# Reading a nanobody interface around a target tryptophan

One tryptophan stands out in this site. It sits in a helix with acidic neighbours, close to greasy leucines and isoleucines, so a binder has to satisfy both charge and oil. The target is a DUF3221 domain-containing protein from Paenibacillus, and the binder is a nanobody. All the structures and binding effects here are computed estimates, and none has been tested at the bench.

Target sequence: MKIFALLLTVLLTFSGCSSMESEGGAQRTEIIGNVTAEQLLAREPGADIFQWEGLVYLNAEEIEWVQEEELEPGDLVGTIQQVYEQNRPFVDGMATVLPEGTEIYESKPHLGPILLAKKGDTYIKYLALIEG

Starting nanobody sequence: QVQLVESGGGLVQAGGSLKVSCAASGRTFSLYAMAWFRQAPGKEREFVSGISKDGNTLYADSVKGRFTISRDNTKNTVSLQMDSLKPEDTAVYYCAAHNIKLDLLFSRFLFDYWGQGTQVTVSS

Predicted complex (target, then binder):
């Protein structure tokens, strides 16, 4: 069973109300826009993400080019408003790992897909999951 | 470090077929999710197709049903078979790799390693 790839493409095939179709070879849902938090969490329930201005941001610790950037915080863009709980819509200001009250900053220099989450005296880099 | 080298690009008539390949060297290839992106002149680089570490695939709507991605972990290659080619498929095709746990994500900013690209030209 191709749960892994099927979940990613099947989340995109939920384009119809009757997404219960499970016929093989049906990669009906394509990522037509940016990936949603629900789509991602269906595949990886433990993902470290937050949503901001309609975009899902992923902890970028595994992404080498991001970790190599020397970034400092820019303008404050907001704070994490609540921690995600299952069976609720994922909305802007929700996070799965970052605690409520965590400050979120733009990067300096500005790298559009990156936001910084404050942790004590340091910052955690997050990357927007933008359709490429 | 991973080095990616594309090959197999060229000129083909509309309706024809072409196969591009990407050879990987360096770190263990089987640890990587692989993808093809393309860029036409004056346009942004766009996702074409991806394949996870375990062989699960994803296709952009514009190529679904016409293109087939595959990988061969013994030869450290990923290939894209392109059938029913259209002039709008004309672009430089780039091979890319990432090694994050969420290996079914193919957003372009996730990719650490990129090839130099191979030109595909589809004439009418």

Residues are counted straight along each chain, not by an antibody numbering scheme. The tryptophan is the target's Trp65, flanked by Glu62, Ile63 and Glu64. In the starting model, the nanobody's third loop (CDR3) does most of the work. Its Phe109 packs on Trp65, Asp112 hydrogen-bonds nearby, and Leu102 reaches the target's Glu44 and Leu58. Each design below is compared with the baseline, meaning the best design so far. The starting nanobody is the first baseline.

## 1. Ile100 to Ala and Asp103 to Gly

Relative to the baseline, does the design with Ile100 to Ala and Asp103 to Gly bind the target more tightly or more loosely?

Prediction: Neither; affinity roughly matches the baseline. Both substitutions are in CDR3. Ile100 packs on the target's Glu62, while Ala100 has no steady contact. Asp103 starts without a steady contact, and Gly103 only grazes Glu44. As the pose shifts, the binder's Asn99 gains a hydrogen bond to Glu62, but Lys101 loses its backbone hydrogen bond there. Leu102 moves its packing from Glu44 to Glu62. These gains and losses plausibly offset each other. The starting design stays the baseline.

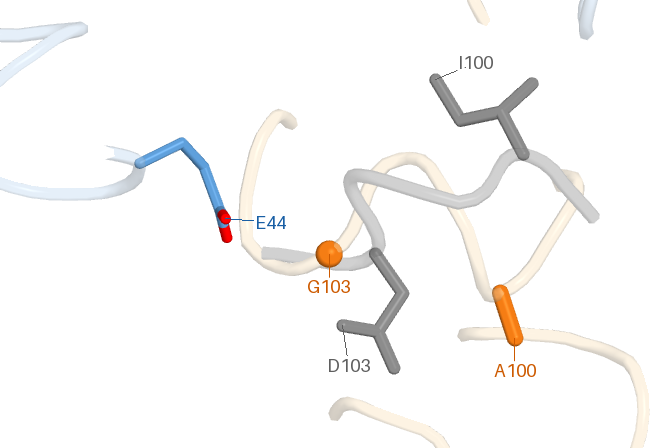
Ile100 to Ala and Asp103 to Gly near the target's Glu44, with the old binder laid onto the new pose; old side chains are gray, new ones orange and target residues blue. Dashes in these pictures mark polar contacts in a single prediction; a bond that most other predictions lack is treated as absent in the text.

## 2. Lys101 to Gln and Leu102 to Lys

How is binding affected by Lys101 to Gln together with Leu102 to Lys?

Prediction: Negatively; the design is expected to bind worse than the baseline. In CDR3, Lys101 packs on the target's Glu62 and makes a backbone hydrogen bond to it. Next door, Leu102 packs on Glu44 and Leu58. The model gives no reliable pose for the replacements, so their new contacts are unknown. One possible cost is that Gln101 lacks the positive charge that suits acidic Glu62, though the pair cannot be separated. The baseline is unchanged.

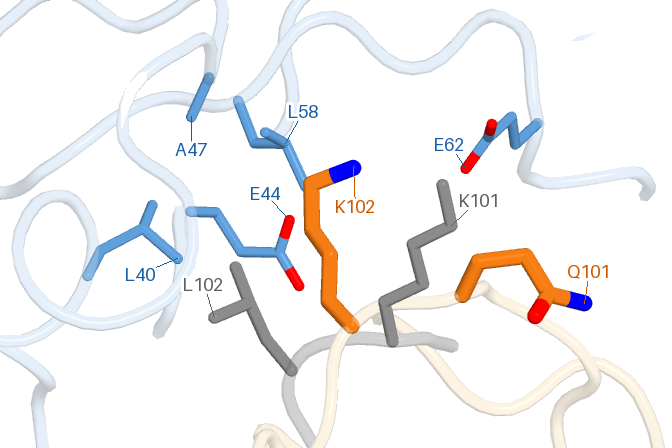
Leu102 to Lys and Lys101 to Gln beside the target's Leu40, Glu44, Ala47, Leu58 and Glu62.

## 3. Asp103 to Tyr and Phe109 to Tyr

Can you tell whether Asp103 to Tyr plus Phe109 to Tyr damages the interface between this binder and the target?

Prediction: Yes, binding likely suffers relative to the baseline. Phe109 is a central CDR3 contact: it packs on the target's Trp65, Pro113, Leu127 and Ile130, and its backbone hydrogen-bonds to Trp65. Asp103 has no steady contact to lose. Neither tyrosine is placed with confidence. Tyr109 would bring a polar hydroxyl into mostly greasy surroundings, which may contribute, but Tyr103 arrives with it. Neither substitution is carried forward.

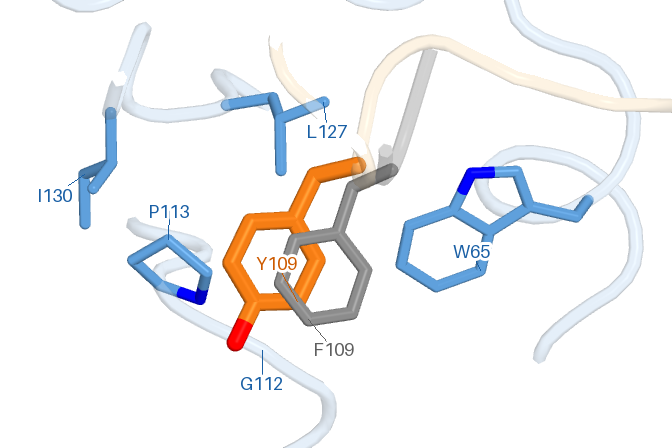
Phe109 to Tyr near the target's Trp65, Gly112, Pro113, Leu127 and Ile130.

## 4. Asn56 to Met and Phe106 to Arg

Should Asn56 to Met with Phe106 to Arg be considered a gain-of-binding design?

Prediction: No, it loses binding, and by a large margin against the baseline. Asn56 lies in the second loop, CDR2, and Phe106 in CDR3. Neither holds a steady contact with the target in the baseline, and neither replacement has a trustworthy pose. The contacts therefore don't explain the size of this loss. A residue that doesn't touch the target can still matter, but nothing here shows how. The starting design remains the baseline.

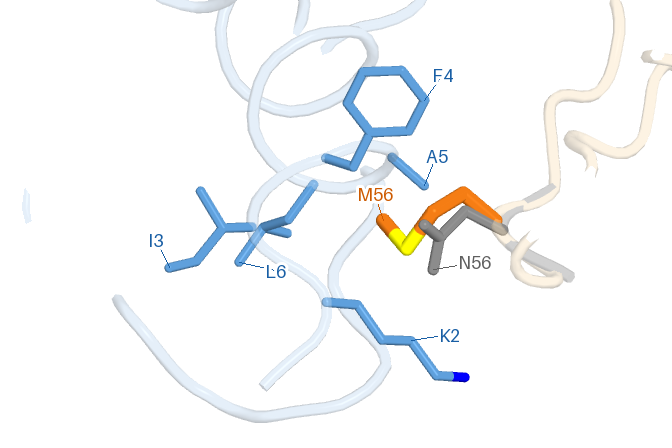
Asn56 to Met, laid onto the earlier design's pose, with the target's Lys2, Ile3, Phe4, Ala5 and Leu6.

## 5. Leu102 to Glu and Asp103 to Val

Gain, loss or no change from Leu102 to Glu combined with Asp103 to Val?

Prediction: Loss; the design is modelled as a weaker binder than the baseline. Leu102 packs on the target's Glu44 and Leu58, whereas neighbouring Asp103 makes no steady contact. With no dependable placement for Glu102 or Val103, the old contacts cannot be compared with new ones. The result also cannot be assigned to either substitution, because both change at once. The baseline keeps Leu102 and Asp103.

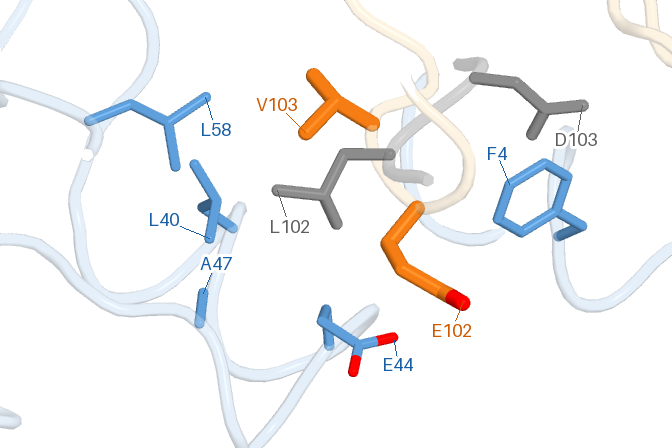
Leu102 to Glu and Asp103 to Val, laid onto the earlier design's pose, near the target's Phe4, Leu40, Glu44, Ala47 and Leu58.

## 6. Asp103 to Gln and Ser107 to His

How would you characterise the impact of Asp103 to Gln and Ser107 to His on the bound state?

Prediction: The bound state is stabilised, with a large improvement over the baseline. Asp103 has no steady contact, but Gln103 makes a backbone hydrogen bond to the target's Glu44. Ser107 packs on Leu129; His107 packs on Leu129 and Ile130, and its side chain hydrogen-bonds to the backbone of Ile130. The shifted pose also brings the binder's Leu104 and Leu105 onto Glu44, while Leu110 loses packing on Ile63 and Leu129. Histidine's larger, polar ring plausibly helps at 107, though the pair shares the credit. Gln103 and His107 are carried forward in the new baseline.

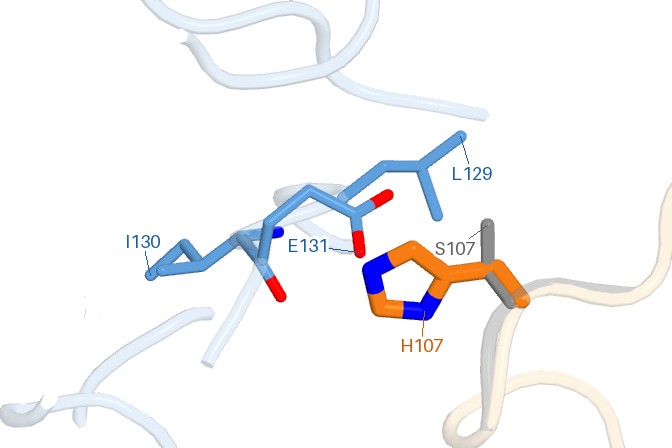
Ser107 to His near the target's Leu129, Ile130 and Glu131, with the old binder laid onto the new pose.

## 7. Phe109 to His and Phe111 to Tyr

Is the design with Phe109 to His and Phe111 to Tyr a tighter or a looser binder than the baseline?

Prediction: Looser. His109 keeps the backbone hydrogen bond to the target's Trp65 and packs on Leu127 and Ile130, where Phe109 now packs on Leu127 alone. Residue 111 lightly touches Trp65 both before and after. Away from these positions, Arg108 gains a hydrogen bond to the backbone of Gly132, but Gln103 and Leu104 lose their backbone hydrogen bonds to Glu44. Losing those two polar contacts may be what costs the design. The baseline retains both phenylalanines.

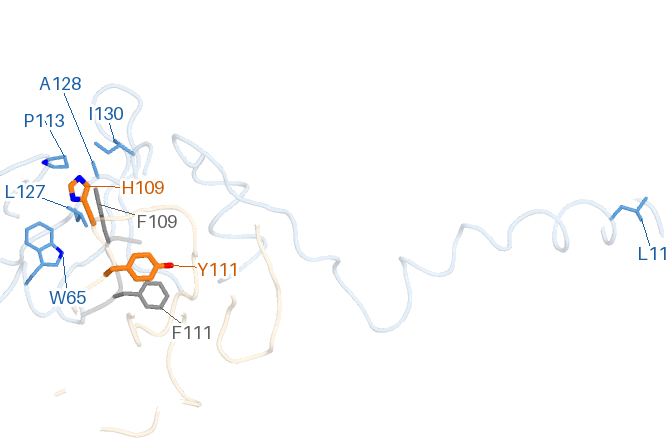
Phe109 to His and Phe111 to Tyr near the target's Leu11, Trp65, Pro113, Leu127, Ala128 and Ile130.

## 8. Phe106 to Asn and Arg108 to Ile

What happens to binding with Phe106 to Asn and Arg108 to Ile?

Prediction: It is affected negatively, and the drop from the baseline is large. Phe106 has no steady target contact. Arg108, also in CDR3, lies lightly against the target's Leu11, Ser15, Ile130, Glu131 and Gly132. Neither new side chain has a pose worth interpreting. Isoleucine does remove a positive charge close to acidic Glu131, a plausible part of the loss, but Asn106 could contribute too. Neither substitution is kept.

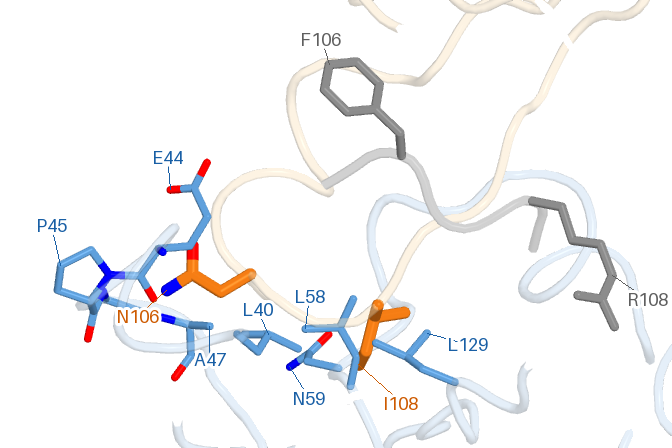
Arg108 to Ile and Phe106 to Asn, laid onto the earlier design's pose, with the target's Leu40, Glu44, Pro45, Gly46, Ala47, Leu58, Asn59 and Leu129.

## 9. Leu105 to Phe and Phe111 to Leu

Do Leu105 to Phe and Phe111 to Leu damage the interface?

Prediction: Yes, binding likely suffers, and severely, compared with the baseline. Leu105 packs on the target's Leu40 and Glu44, while Phe111 makes a light contact with Trp65. The new side chains cannot be placed with confidence. Phenylalanine is bulkier than leucine, so crowding at 105 is one possibility, but the simultaneous loss of an aromatic ring at 111 prevents a clean verdict. The baseline stays as it is.

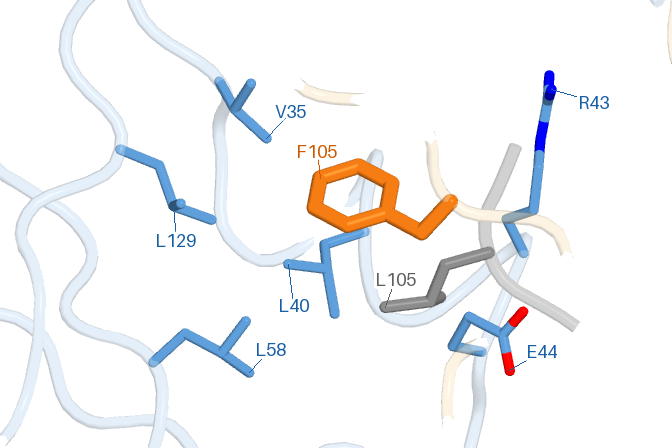
Leu105 to Phe near the target's Val35, Leu40, Arg43, Glu44, Leu58 and Leu129.

## 10. Arg108 to Tyr and Asp112 to Leu

Does the design with Arg108 to Tyr and Asp112 to Leu count as gain-of-binding?

Prediction: No, it loses binding, far below the baseline. Asp112 sits near the end of CDR3, where its side chain hydrogen-bonds to the backbone of the target's Glu64 and Trp65, despite the like charge of Glu64 nearby. Arg108 touches the region around Ile130 and Glu131. The new poses are unreliable, but leucine's side chain cannot form hydrogen bonds, a likely contributor. Tyr108 may add to the damage. Arg108 and Asp112 remain.

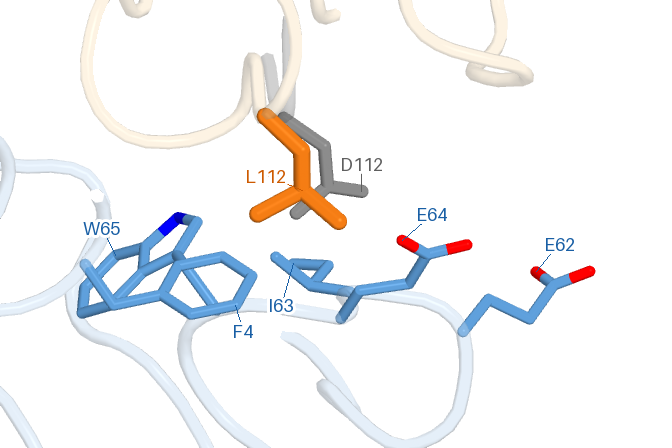
Asp112 to Leu, laid onto the earlier design's pose, with the target's Phe4, Glu62, Ile63, Glu64 and Trp65.

## 11. Leu58 to Ile and Leu110 to Gln

With Leu58 to Ile and Leu110 to Gln, is there a gain, a loss or no change?

Prediction: Loss, and a large one relative to the baseline. The binder's Leu58, in CDR2, only skims the target's Arg43. Its Leu110, in CDR3, makes light contact with the target's own Leu58, Ile63 and Leu129. No confident placement exists for either replacement. Polar glutamine may be a poor match for those greasy neighbours, though Ile58 cannot be cleared of blame. The baseline keeps both leucines.

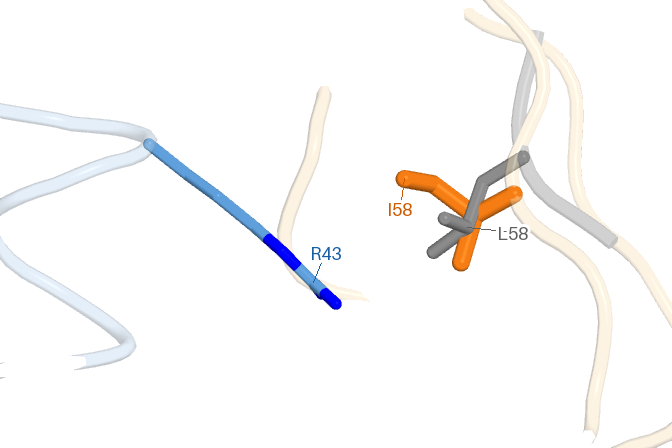
Leu58 to Ile near the target's Arg43.

## 12. Leu58 to Gln and Leu102 to Glu

How do Leu58 to Gln and Leu102 to Glu together alter the bound state?

Prediction: The bound state is stabilised, a plain improvement over the baseline. Where the binder's Leu58 merely skims the target's Arg43, Gln58 packs on it and forms a hydrogen bond. Glu102 keeps the packing on Glu44 and the target's Leu58, gives up Ala47, and lies near the like charge of Glu62. A polar side chain plausibly suits Arg43 better than leucine does, but the separate effect of Glu102 is unknown. Gln58 and Glu102 join Gln103 and His107 in the new baseline.

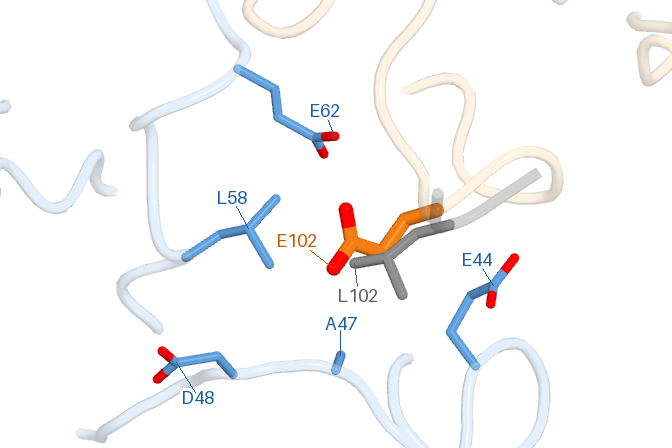
Leu102 to Glu near the target's Glu44, Ala47, Asp48, Leu58 and Glu62.

## 13. Glu102 to Phe and Arg108 to Ile

Compared with the baseline, is the design with Glu102 to Phe and Arg108 to Ile tighter or looser?

Prediction: Looser, by a wide margin. Phe102 packs on the target's Glu44, Gly46, Ala47 and Leu58, more residues than Glu102 does, and it removes the like charge near Glu62. But the baseline's Arg108 forms a salt bridge with Glu131 and a side-chain hydrogen bond to the backbone of Ile130, and Ile108 has no steady contact. His107 also loses a hydrogen bond to Glu131. Uncharged isoleucine cannot replace the salt bridge, which plausibly outweighs the added packing. Glu102 and Arg108 stay.

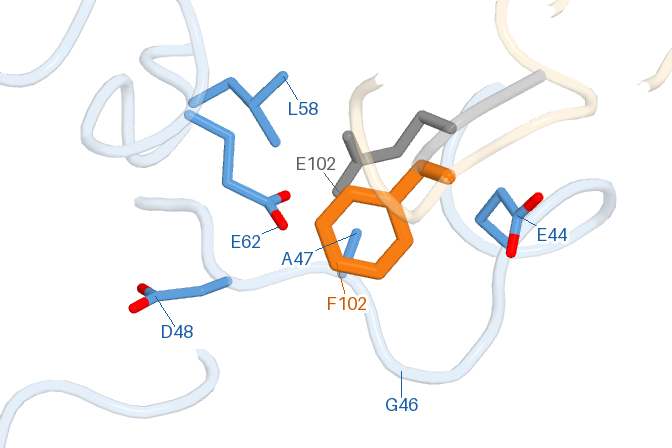
Glu102 to Phe near the target's Glu44, Gly46, Ala47, Asp48, Leu58 and Glu62.

## 14. Glu102 to Phe and Phe106 to Asn

How is binding affected when Glu102 to Phe is paired with Phe106 to Asn?

Prediction: Negatively, with a large loss against the baseline. Glu102 packs on the target's Glu44 and Leu58, with Glu62 close by, while Phe106 has no steady contact. This time Phe102 has no reliable pose, and nor does Asn106. The known contacts don't account for so large a drop, and the pair leaves its source open. The baseline is unchanged.

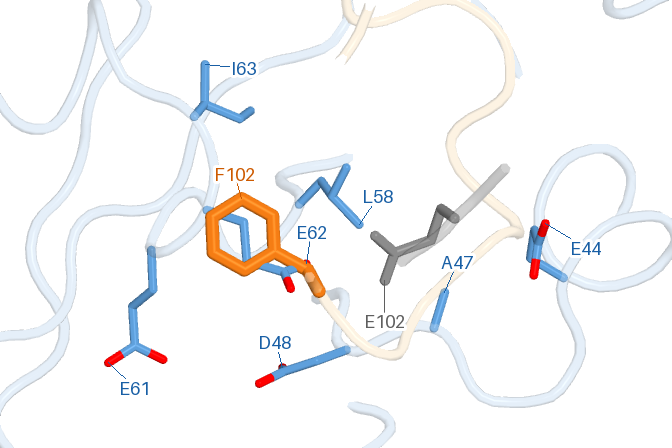
Glu102 to Phe, laid onto the earlier design's pose, with the target's Glu44, Ala47, Asp48, Leu58, Glu61, Glu62 and Ile63.

## 15. Lys101 to Arg and Glu102 to Phe

Is the interface harmed by Lys101 to Arg with Glu102 to Phe?

Prediction: Yes, binding likely suffers relative to the baseline. Arg101 preserves what Lys101 does, keeping both the packing on the target's Glu62 and the backbone hydrogen bond to it. Phe102 again spreads over Glu44, Gly46, Ala47 and Leu58. Elsewhere, His107 loses its hydrogen bond to Glu131. That lost polar contact may cost more than the extra packing returns, although neither substitution is tested alone. Both are left behind.

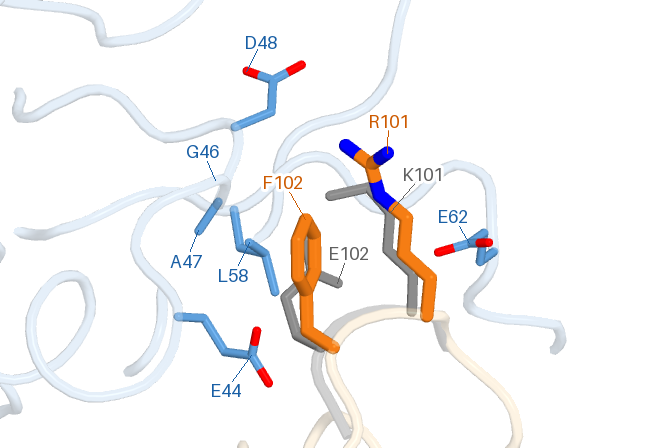
Glu102 to Phe and Lys101 to Arg near the target's Glu44, Gly46, Ala47, Asp48, Leu58 and Glu62.

## 16. Asn56 to Ser and Glu102 to Phe

Would you call Asn56 to Ser plus Glu102 to Phe a gain-of-binding design?

Prediction: No, it loses binding compared with the baseline. Residue 56 has no steady target contact as either asparagine or serine. Phe102 gains packing on the target's Gly46 and Ala47 while keeping Glu44 and Leu58. The shifted pose, however, loses the salt bridge between the binder's Arg108 and Glu131. Losing that pairing of opposite charges is a plausible reason for the weaker prediction. The baseline keeps Asn56 and Glu102.

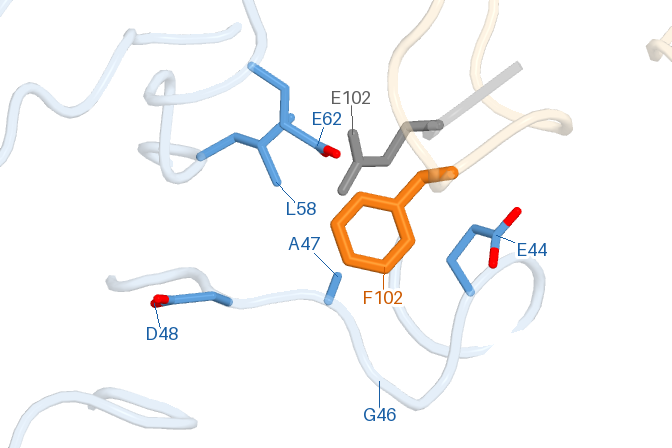
Glu102 to Phe near the target's Glu44, Gly46, Ala47, Asp48, Leu58 and Glu62.

## The best design and what this target wants

The best design is the one from trial 12. It carries four substitutions, Leu58 to Gln, Leu102 to Glu, Asp103 to Gln and Ser107 to His, and is predicted to bind far better than the starting nanobody.

Final nanobody sequence: QVQLVESGGGLVQAGGSLKVSCAASGRTFSLYAMAWFRQAPGKEREFVSGISKDGNTQYADSVKGRFTISRDNTKNTVSLQMDSLKPEDTAVYYCAAHNIKEQLLFHRFLFDYWGQGTQVTVSS

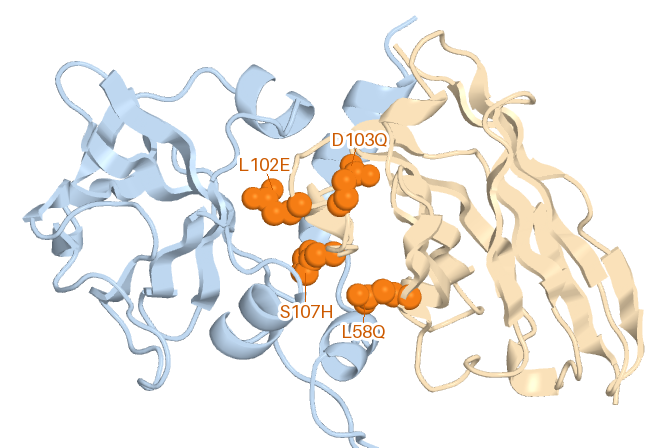
The whole final complex, with the target pale blue, the binder pale orange and the side chains that differ from the start shown as orange spheres.

The predictions favor a binder that meets the target's charges with polar partners and its greasy patches with greasy ones. Around Trp65, they favor keeping phenylalanine at 109 and aspartate at 112, whose side chain hydrogen-bonds to the target's backbone. Tyrosine and histidine at 109, and leucine at 112, appear only in weaker designs, each alongside a second change.

Near Glu131, arginine at 108 looks valuable: every design replacing it falls far behind, again always in pairs. Histidine at 107 complements it by reaching Leu129, Ile130 and Glu131. At 58, a polar glutamine suits Arg43 better than a greasy side chain appears to.

Along Glu44 and Glu62, the favored loop has lysine at 101 and glutamine at 103, with backbone hydrogen bonds from both. Leucine at 105 and 110 also looks worth keeping. Position 102 is the least settled. Glutamate appears in one losing pair and one winning pair, so its own value is unclear, but phenylalanine loses in all four pairs that include it, even when it touches more of the target. Extra packing there is best avoided if it disturbs the polar contacts near Glu131. Positions 56 and 106 call for caution too, since changes there accompany losses that contacts alone don't explain.